# Design review: an antibody Fv against a Sphingomonas head-tail adaptor protein

The target is the head-tail adaptor protein from Sphingomonas.

Target sequence: MSGAGLAGLLRERVTVSRGDPVRDAQGGVSAVFAPVGTVWAGCVPDGERRWRIAMRPCDVAVGDRIERVAMQLRVVRVLADPRMPDRITLFAEEEP

Starting Fv: VH: EVQLVESGGGLVQPGGSLRLSCAASGFTFGDKNMNWVRQAPGKGLEWVGFIRSKEQGGTTEYSTSVKGRFTISRDNSKNTLYLQMNSLRAEDTAVYYCARPELSRGLLFWGQGTLVTVSS VL: DIQMTQSPSSLSASVGDRVTITCRASSSIDDLHWYQQKPGKAPKLLIYDTDKLESGVPSRFSGSGSGTDYTLTISSLQPEDFATYYCQQDHSVVQTFGQGTKLEIK

A model of the two together, with the target as the first chain:
């Protein structure tokens, strides 16, 4: 039953981007993010500038960026609950 | 460059055990989910199972055909994926591949495979 | 488990033909992947997420579908396209492949 219920929740296509630190010529450090792919997700507000994101099992990691239409999020925590092996839950914060 | 190299295949009798290894390089191994897929000679592909990344707890899931007999593990310090196969049967005869997805994009990277033959 | 049934199991075709291979899931899925495999080689991902071409895959390959019914189409067969094709679902935690479609030169 949970599989059919999960499919109904995962209605948004999001882009996952991953970055490495890059040092510029002045010695400043920034992250350069490149897209690694898209996934189906269910995104729900979880407080001020915070989001909870459900998706099927995949290797999204803390520090990855989730790109939505007109919004970017940074993954701060990933939960793979063994009682629900058909999904993972991301906790993410809005970025400027 | 991502590389996956399986080893440990060979001939084994029914009821026996065998452990396969998959040496990984070219990526941060502990950050990735890793899969085993097999293919019996002249037959199609069959997913065996996967193991989740270190960050997601390293837990495993299996196909119904191998659950209870096979165990997937990883040693992130050695960049190595393992498949412990117990109670082997003739139908377990196959080429065994390790494979890595990129997100949920299916299995993008594959090793060359290692042959396991189970016969009396 | 979600079973994946491919049609046809084998197909003979000529260079230049348009070929369609179908894959049916036993229950509804969100997305599906297609693989090409040549003898003695590991499978190669062709199409991911139903209709997205993997890097380096020629534009003559396309995918479509939703729910339970999915197709792989080759618009004009080339000699290098003779291979076995597999669909795969990873919608459920237990992933499954179709039984394969062998595409041979006529």
């Amino acid at each position: 039953m949970s599989g059919a219920g999960l499919a109904g929740l995962l209605r948004e296509r999001v882009t996952v981007s991953r970055g490495d630190p890059v040092r510029d010529a002045q010695g400043g450090v920034s992250a350069v993010f490149a897209p690694v792919g898209t996934v189906w997700a269910g995104c729900v507000p979880d407080g001020e500038r915070r989001w909870r994101i459900a998706m099927r099992p995949c290797d999204v990691a803390v520090g990855d960026r989730i790109e939505r239409v007109a919004m970017q999020l940074r993954v701060v925590r990933v939960l793979a609950d063994p009682r629900m092996p058909d999904r993972i839950t991301l906790f993410a914060e809005e970025e400027p | 460059e991502v590389q996956l190299v399986e080893s440990g295949g060979g001939l084994v009798q029914p009821g026996g055990s065998l452990r396969l290894s998959c040496a990984a390089s070219g990526f941060t191994f502990g950050d990735k989910n890793m899969n085993w897929v097999r293919q019996a000679p002249g037959k199609g592909l069959e997913w065996v199972g996967f193991i989740r990344s270190k960050e997601q707890g390293g837990t495993t899931e299996y196909s119904t055909s191998v659950k209870g007999r096979f165990t997937i593990s990883r040693d992130n310090s050695k960049n190595t994926l393992y498949l412990q196969m117990n109670s082997l049967r003739a139908e377990d005869t196959a080429v065994y591949y390790c494979a890595r997805p990129e997100l949920s994009r299916g299995l993008l990277f594959w090793g060359q495979g290692t042959l396991v033959t189970v016969s009396s | 488990d979600i079973q994946m049934t491919q049609s046809p199991s084998s197909l003979s075709a000529s260079v230049g033909d348009r070929v369609t291979i179908t894959c049916r899931a036993s229950s509804s899925i969100d997305d599906l992947h297609w693989y090409q495999q040549k003898p003695g080689k590991a499978p190669k991902l062709l199409i991911y997420d139903t209709d997205k071409l993997e890097s380096g895959v020629p534009s003559r390959f396309s995918g479509s579908g939703s729910g339970t019914d999915y197709t792989l189409t080759i618009s004009s067969l080339q000699p290098e396209d003779f291979a076995t094709y597999y669909c795969q679902q990873d919608h459920s935690v237990v992933q499954t492949f179709g039984q394969g479609t062998k595409l041979e030169i006529k």

Nothing here is measured: all structures and effects on binding are computed predictions.

## Round 1

Heavy chain (HC) leucine 103 goes to lysine and light chain (LC) aspartate 49 to serine; numbering runs sequentially along each chain, and residues without HC or LC are the target's. HC Leu103 lies against Val16, Val36, Gly37 and Val39, while LC Asp49 forms a salt bridge with Arg13.

The variant shows greatly reduced predicted binding, so the starting design remains the reference, the best so far. No reliable complex emerges. Burying a charge among valines and removing a salt bridge could both contribute.

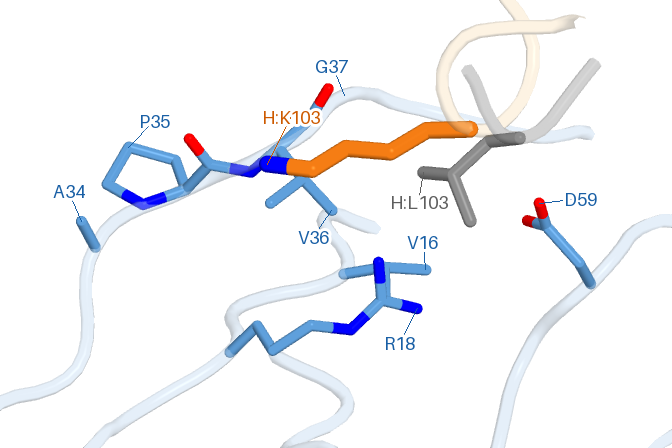
HC leucine 103 to lysine, overlaid on the reference pose, with the old side chain gray, the new one orange and target residues including Val16, Val36 and Asp59 blue. Dashes in these pictures mark polar contacts in a single prediction; only those that persist from model to model count as bonds in the text.

## Round 2

HC phenylalanine 50 and HC arginine 105 both go to leucine. They only graze Pro57 and Val36, respectively.

The pair is predicted to disfavor complex formation strongly and is dropped. The Fv cannot be placed with confidence, which such light contacts do not explain.

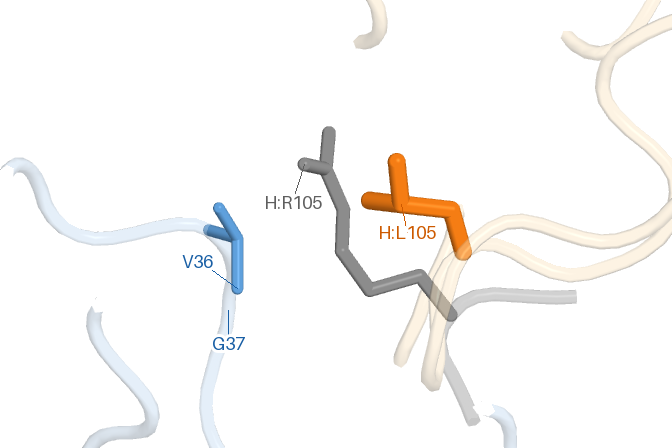
HC arginine 105 to leucine, beside Val36 and Gly37.

## Round 3

HC glutamate 55 goes to valine and HC glutamate 102 to tyrosine. The first rests on Ala61 and Val62 and hydrogen-bonds to the Val62 backbone; the second pairs with Arg18.

The predicted effect is that binding gets much weaker, and the reference stands. The binding geometry is uncertain, but either lost carboxylate could matter.

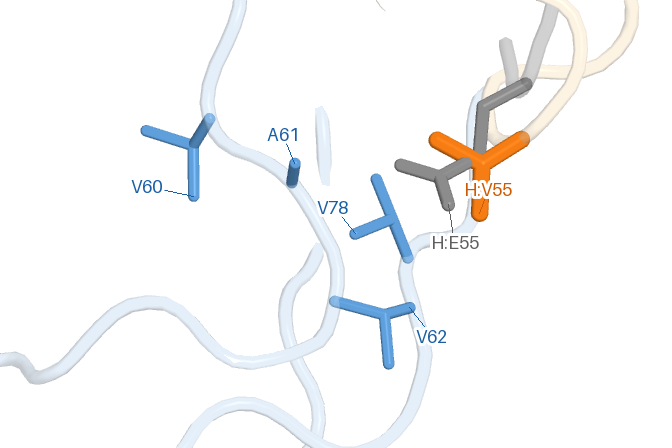
HC glutamate 55 to valine, near Ala61 and Val62.

## Round 4

LC aspartate 49, the salt-bridge partner of Arg13, goes to phenylalanine.

Against the reference, the mutation is predicted to be far worse and is dropped. No dependable pose results. A bulky ring cannot replace the charge pair and may also crowd the site.

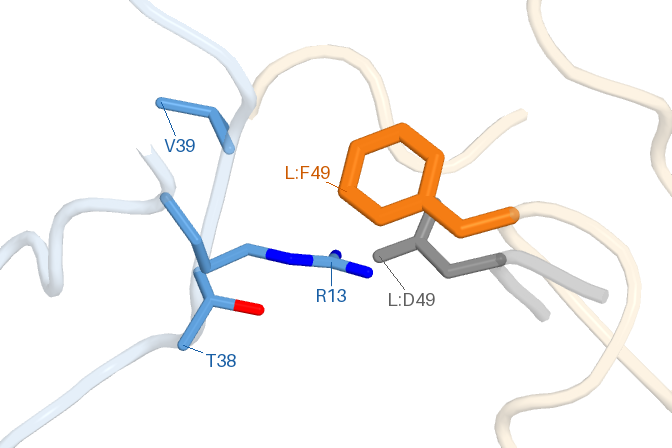
LC aspartate 49 to phenylalanine, with Arg13, Thr38 and Val39.

## Round 5

LC aspartate 30 goes to methionine. The aspartate sits against Trp40 and forms a salt bridge with Arg56.

The variant shows essentially unchanged predicted binding and is not adopted. Methionine contacts Ala7, Leu10 and Trp40, while LC His91 loses a hydrogen bond to Arg56. Added nonpolar contact may offset the lost polar interactions.

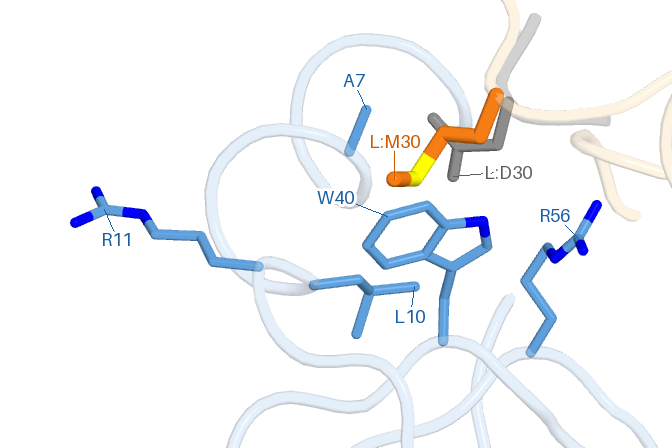
LC aspartate 30 to methionine, among Ala7, Leu10, Trp40 and Arg56.

## Round 6

HC glutamate 55, which touches Ala61 and Val62 and bonds to the Val62 backbone, goes to phenylalanine.

This mutation is expected to disfavor complex formation and is set aside. The ring touches both residues but makes no hydrogen bond, suggesting that packing alone is insufficient here.

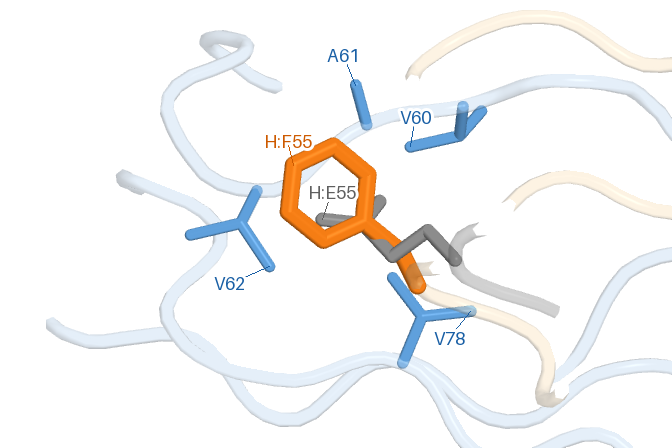
HC glutamate 55 to phenylalanine, beside Ala61 and Val62.

## Round 7

HC glutamine 56 goes to arginine and HC glutamate 102 to glutamine. HC Gln56 hydrogen-bonds to the backbone of Cys58 and Val60 and lies against Val78 and Ala80; HC Glu102 pairs with Arg18.

Binding is predicted to become much weaker, and neither mutation is kept. There is no trustworthy pose to inspect. Arginine may fit the glutamine's niche poorly, though its effect is not isolated.

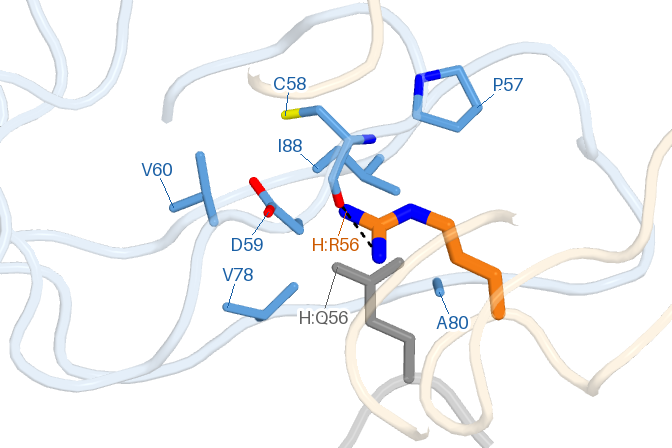
HC glutamine 56 to arginine, among Cys58, Val60, Val78 and Ala80.

## Round 8

HC glutamate 55 goes to serine and HC leucine 103 to phenylalanine. The glutamate engages Ala61 and Val62; the leucine covers Val16, Val36, Gly37 and Val39.

The prediction is worse than for the reference, which stays. Phenylalanine keeps that packing and adds Cys58, Asp59 and Val60, but serine merely brushes Val78, and HC Glu102 loses its salt bridge. The missing Val62 hydrogen bond is a plausible cost, as in round 6.

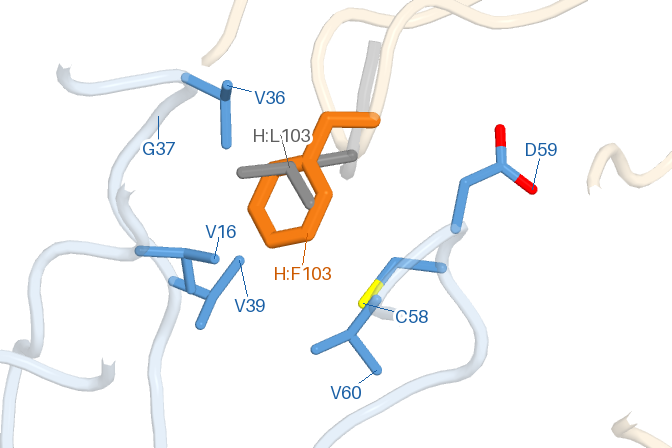
HC leucine 103 to phenylalanine, with Val16, Val36, Val39 and Val60.

## Round 9

HC lysine 32, which sits near the similarly charged Arg18, goes to arginine.

The variant shows improved predicted binding and becomes the reference. Still close to Arg18, HC Arg32 now lies against Asp59, forms a salt bridge with it and hydrogen-bonds to its backbone. The HC Asn33 backbone also gains a bond to Asp59, and LC Val93 reaches Asp86. Arginine's longer reach and additional donors probably enable the Asp59 pairing.

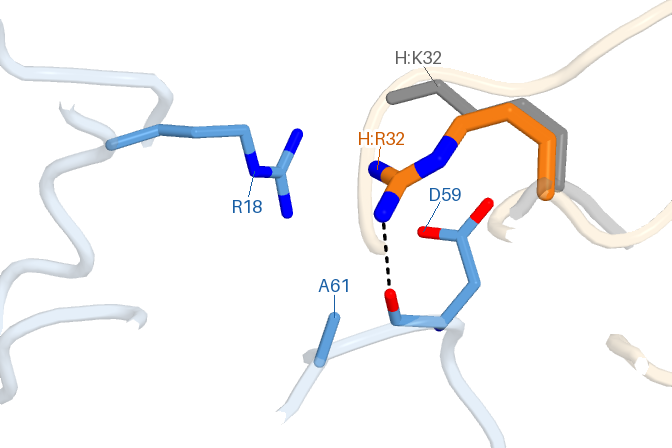
HC lysine 32 to arginine, with Arg18, Asp59 and Ala61.

## Round 10

HC aspartate 31 goes to serine and HC asparagine 33 to phenylalanine. The aspartate hardly reaches Asp59; the asparagine rests on it and bonds to it through its own backbone.

The pair is predicted to favor complex formation, and both mutations enter the reference. HC Phe33 retains the backbone bond and spreads across Pro57, Cys58 and Asp59, while HC Ser31 remains peripheral. LC Asp31 gains a hydrogen bond to Trp40, and HC Glu102 loses its Arg18 salt bridge. Broader packing and less negative charge near Asp59 could each help.

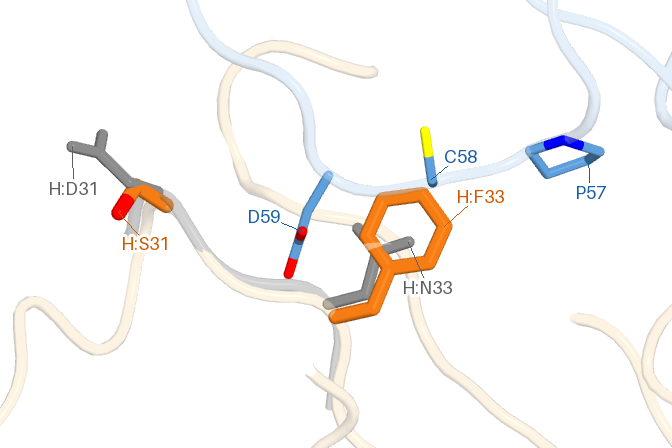
HC asparagine 33 to phenylalanine and HC aspartate 31 to serine, beside Pro57, Cys58 and Asp59.

## Round 11

HC arginine 52 goes to methionine and HC glutamine 56 to asparagine. Both originals hydrogen-bond to target backbone, the arginine at Pro85 and the glutamine at Cys58 and Val60.

The computed effect is that binding gets much weaker, so the reference holds. Methionine settles on Pro57, and the shorter asparagine only skims its surroundings. Losing those backbone bonds probably outweighs the restored salt bridge between HC Glu102 and Arg18.

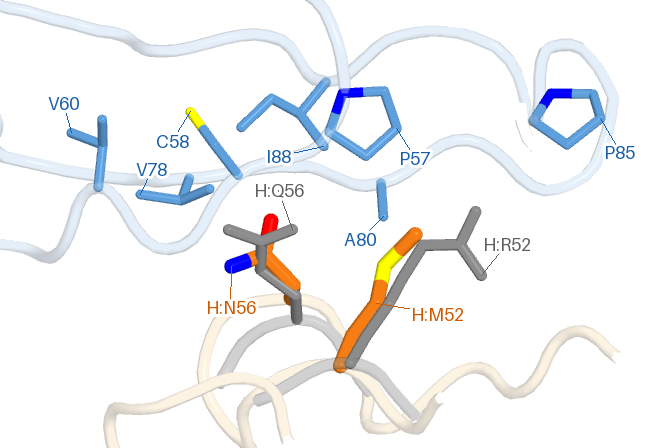
HC glutamine 56 to asparagine and HC arginine 52 to methionine, with Pro57, Cys58, Val60 and Pro85.

## Round 12

HC phenylalanine 33 goes to isoleucine and HC leucine 103 to alanine. The ring spans Pro57 to Asp59; the leucine contacts Val16, Val36, Gly37, Val39 and Val60.

Relative to the reference, the pair is predicted to be worse and is discarded. Isoleucine retains only Asp59, and alanine's packing shrinks to Val16 and Val36. Reduced nonpolar coverage at either site may be responsible.

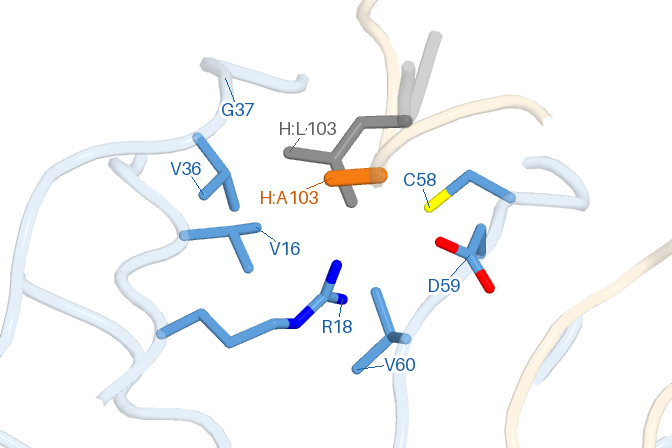
HC leucine 103 to alanine, near Val16, Val36 and Val60.

## Round 13

LC aspartate 49, still paired with Arg13, goes to isoleucine.

The variant shows reduced predicted binding and is not kept. Isoleucine touches Thr38, and its backbone bonds to Arg13. LC Asp51 picks up a salt bridge to Arg13 as LC Asp31 loses one. This rearrangement apparently cannot replace the original charge pair.

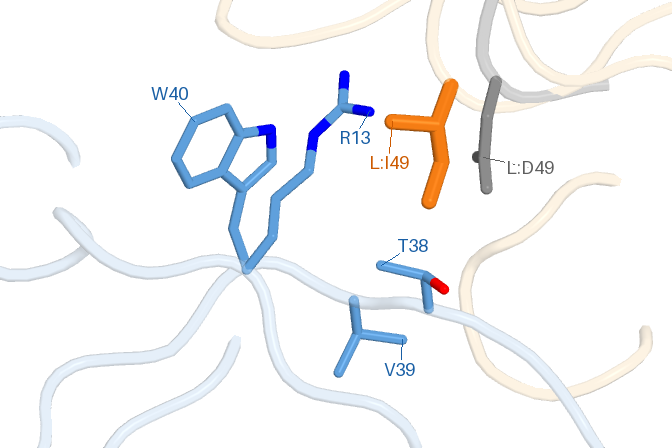
LC aspartate 49 to isoleucine, beside Arg13 and Thr38.

## Round 14

HC leucine 103 goes to proline and LC histidine 91 to glycine. The leucine covers the valine patch; the histidine lies against Arg56 and hydrogen-bonds to it through both side chain and backbone.

Together they are expected to disfavor complex formation strongly, and the reference stays. Proline contacts just Val36 and Cys58, while glycine scarcely meets Arg56. Both sites lose contacts, so either could contribute.

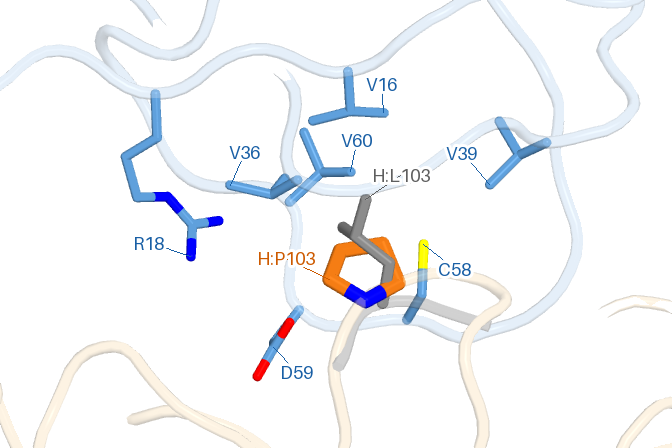
HC leucine 103 to proline, with Val16, Val36 and Cys58.

## Round 15

HC phenylalanine 33, lying across Pro57 to Asp59, goes to leucine, and LC aspartate 49, paired with Arg13, goes to proline.

Modelled binding gets much weaker, and both are dropped. Leucine keeps only its backbone bond to Asp59, and proline makes marginal contact with Arg13 and Thr38. The losses of ring packing and a salt bridge probably add up.

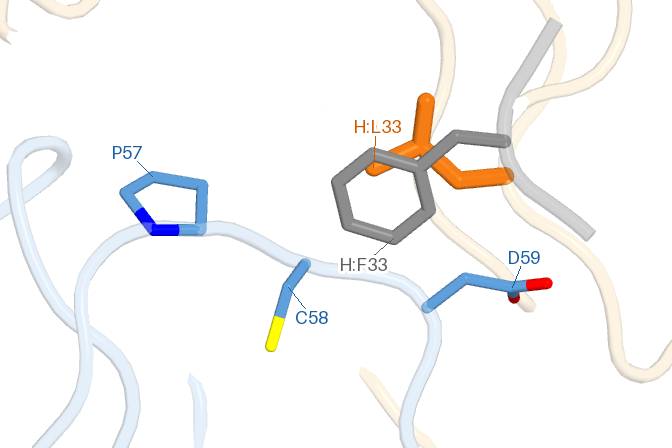
HC phenylalanine 33 to leucine, beside Pro57, Cys58 and Asp59.

## Round 16

HC leucine 103 goes to isoleucine and HC serine 104 to glycine. The leucine occupies the valine patch, while the serine lightly touches Thr38, Val39 and Cys58.

The pair is predicted to be better than the reference and replaces it. HC Ile103 contacts Val16, Val36, Cys58 and Val60; HC Gly104 grazes Thr38 and Val39. HC Arg32 and HC Arg105 lose bonds to target backbone, and LC Asp31 loses its Arg13 salt bridge, so the contacts do not explain the gain. Glycine may let the loop sit with less strain.

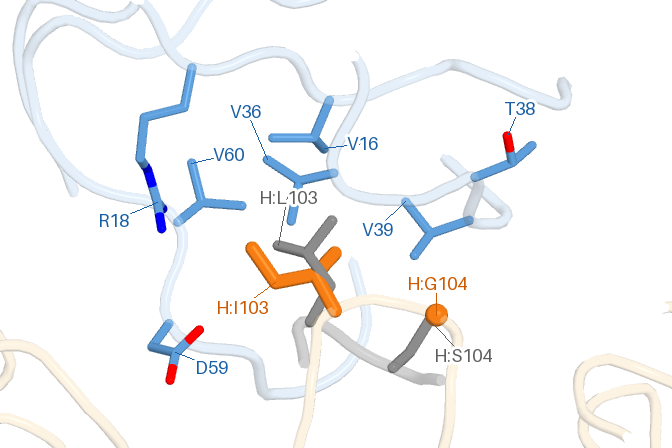
HC leucine 103 to isoleucine and HC serine 104 to glycine, with Val16, Val36, Thr38 and Val39.

## Round 17

HC isoleucine 103, in contact with Val16, Val36, Cys58 and Val60, goes to proline.

The variant shows about the same predicted binding, and isoleucine stays. Proline reaches the same residues, which probably explains the tolerance. This casts suspicion on the LC His91 mutation in round 14, although proline then had serine rather than glycine beside it.

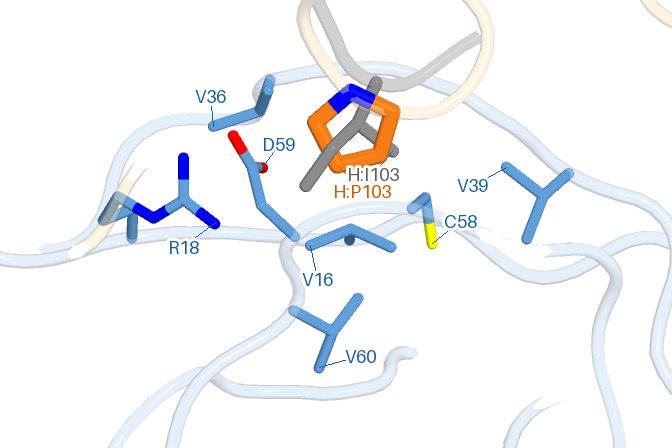
HC isoleucine 103 to proline, among Val16, Val36, Cys58 and Val60.

## Round 18

HC phenylalanine 33 goes to leucine and HC isoleucine 103 to serine. They cover Pro57 to Asp59 and the valine patch, respectively.

The pair is predicted to disfavor complex formation strongly and is rejected. Leucine touches only Asp59. Serine contacts Val16 and Cys58 and bonds to the Val60 backbone, but gives up Val36. That bond seems too little to repay the packing lost at both sites.

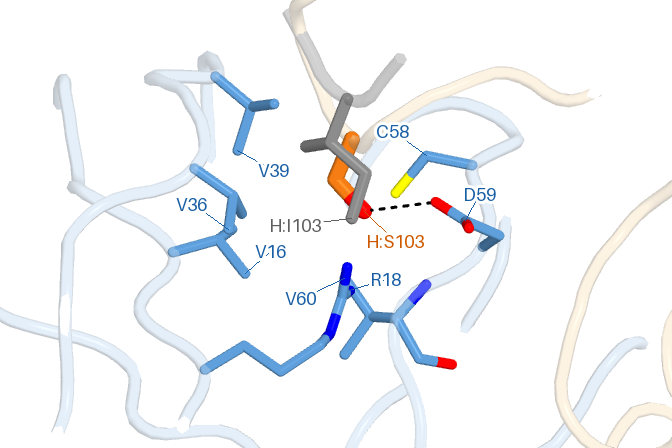
HC isoleucine 103 to serine, with Val16, Val36, Cys58 and Val60.

## The best design and what this target wants

The round 16 design is the best overall and is predicted to bind far better than the start, with a confidently modelled interface. Its mutations are all in the HC: aspartate 31 to serine, lysine 32 to arginine, asparagine 33 to phenylalanine, leucine 103 to isoleucine and serine 104 to glycine.

Final Fv: VH: EVQLVESGGGLVQPGGSLRLSCAASGFTFGSRFMNWVRQAPGKGLEWVGFIRSKEQGGTTEYSTSVKGRFTISRDNSKNTLYLQMNSLRAEDTAVYYCARPEIGRGLLFWGQGTLVTVSS VL: DIQMTQSPSSLSASVGDRVTITCRASSSIDDLHWYQQKPGKAPKLLIYDTDKLESGVPSRFSGSGSGTDYTLTISSLQPEDFATYYCQQDHSVVQTFGQGTKLEIK

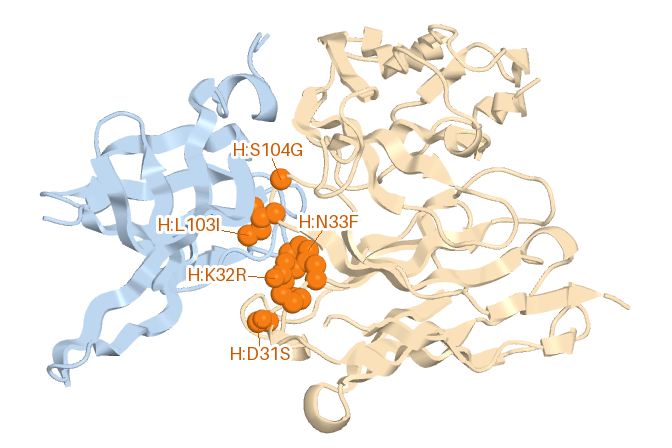
The final complex, with the target pale blue, the Fv pale orange and side chains that differ from the start as orange spheres.

The predictions favor an HC that grips the loop from Pro57 to Val62: arginine at HC 32 for Asp59, an aromatic ring at HC 33, and polar side chains long enough to reach target backbone at HC Glu55 and HC Gln56. HC Arg52 adds a bond to the Pro85 backbone. The valine patch appears to suit a medium-sized nonpolar residue at HC 103, either isoleucine or proline when glycine follows. The preferences at HC 33, 52, 56 and 104 rest on paired mutations only.

On the LC, the predictions favor aspartate at 49 for Arg13 and, less certainly, histidine at 91 for Arg56, while LC 30 accepts aspartate or methionine. They disfavor replacing HC Glu55 or LC Asp49 with hydrophobic residues. Paired mutations also argue against shortening HC Gln56, removing the HC Phe33 ring, or placing a charged or very small side chain at HC 103.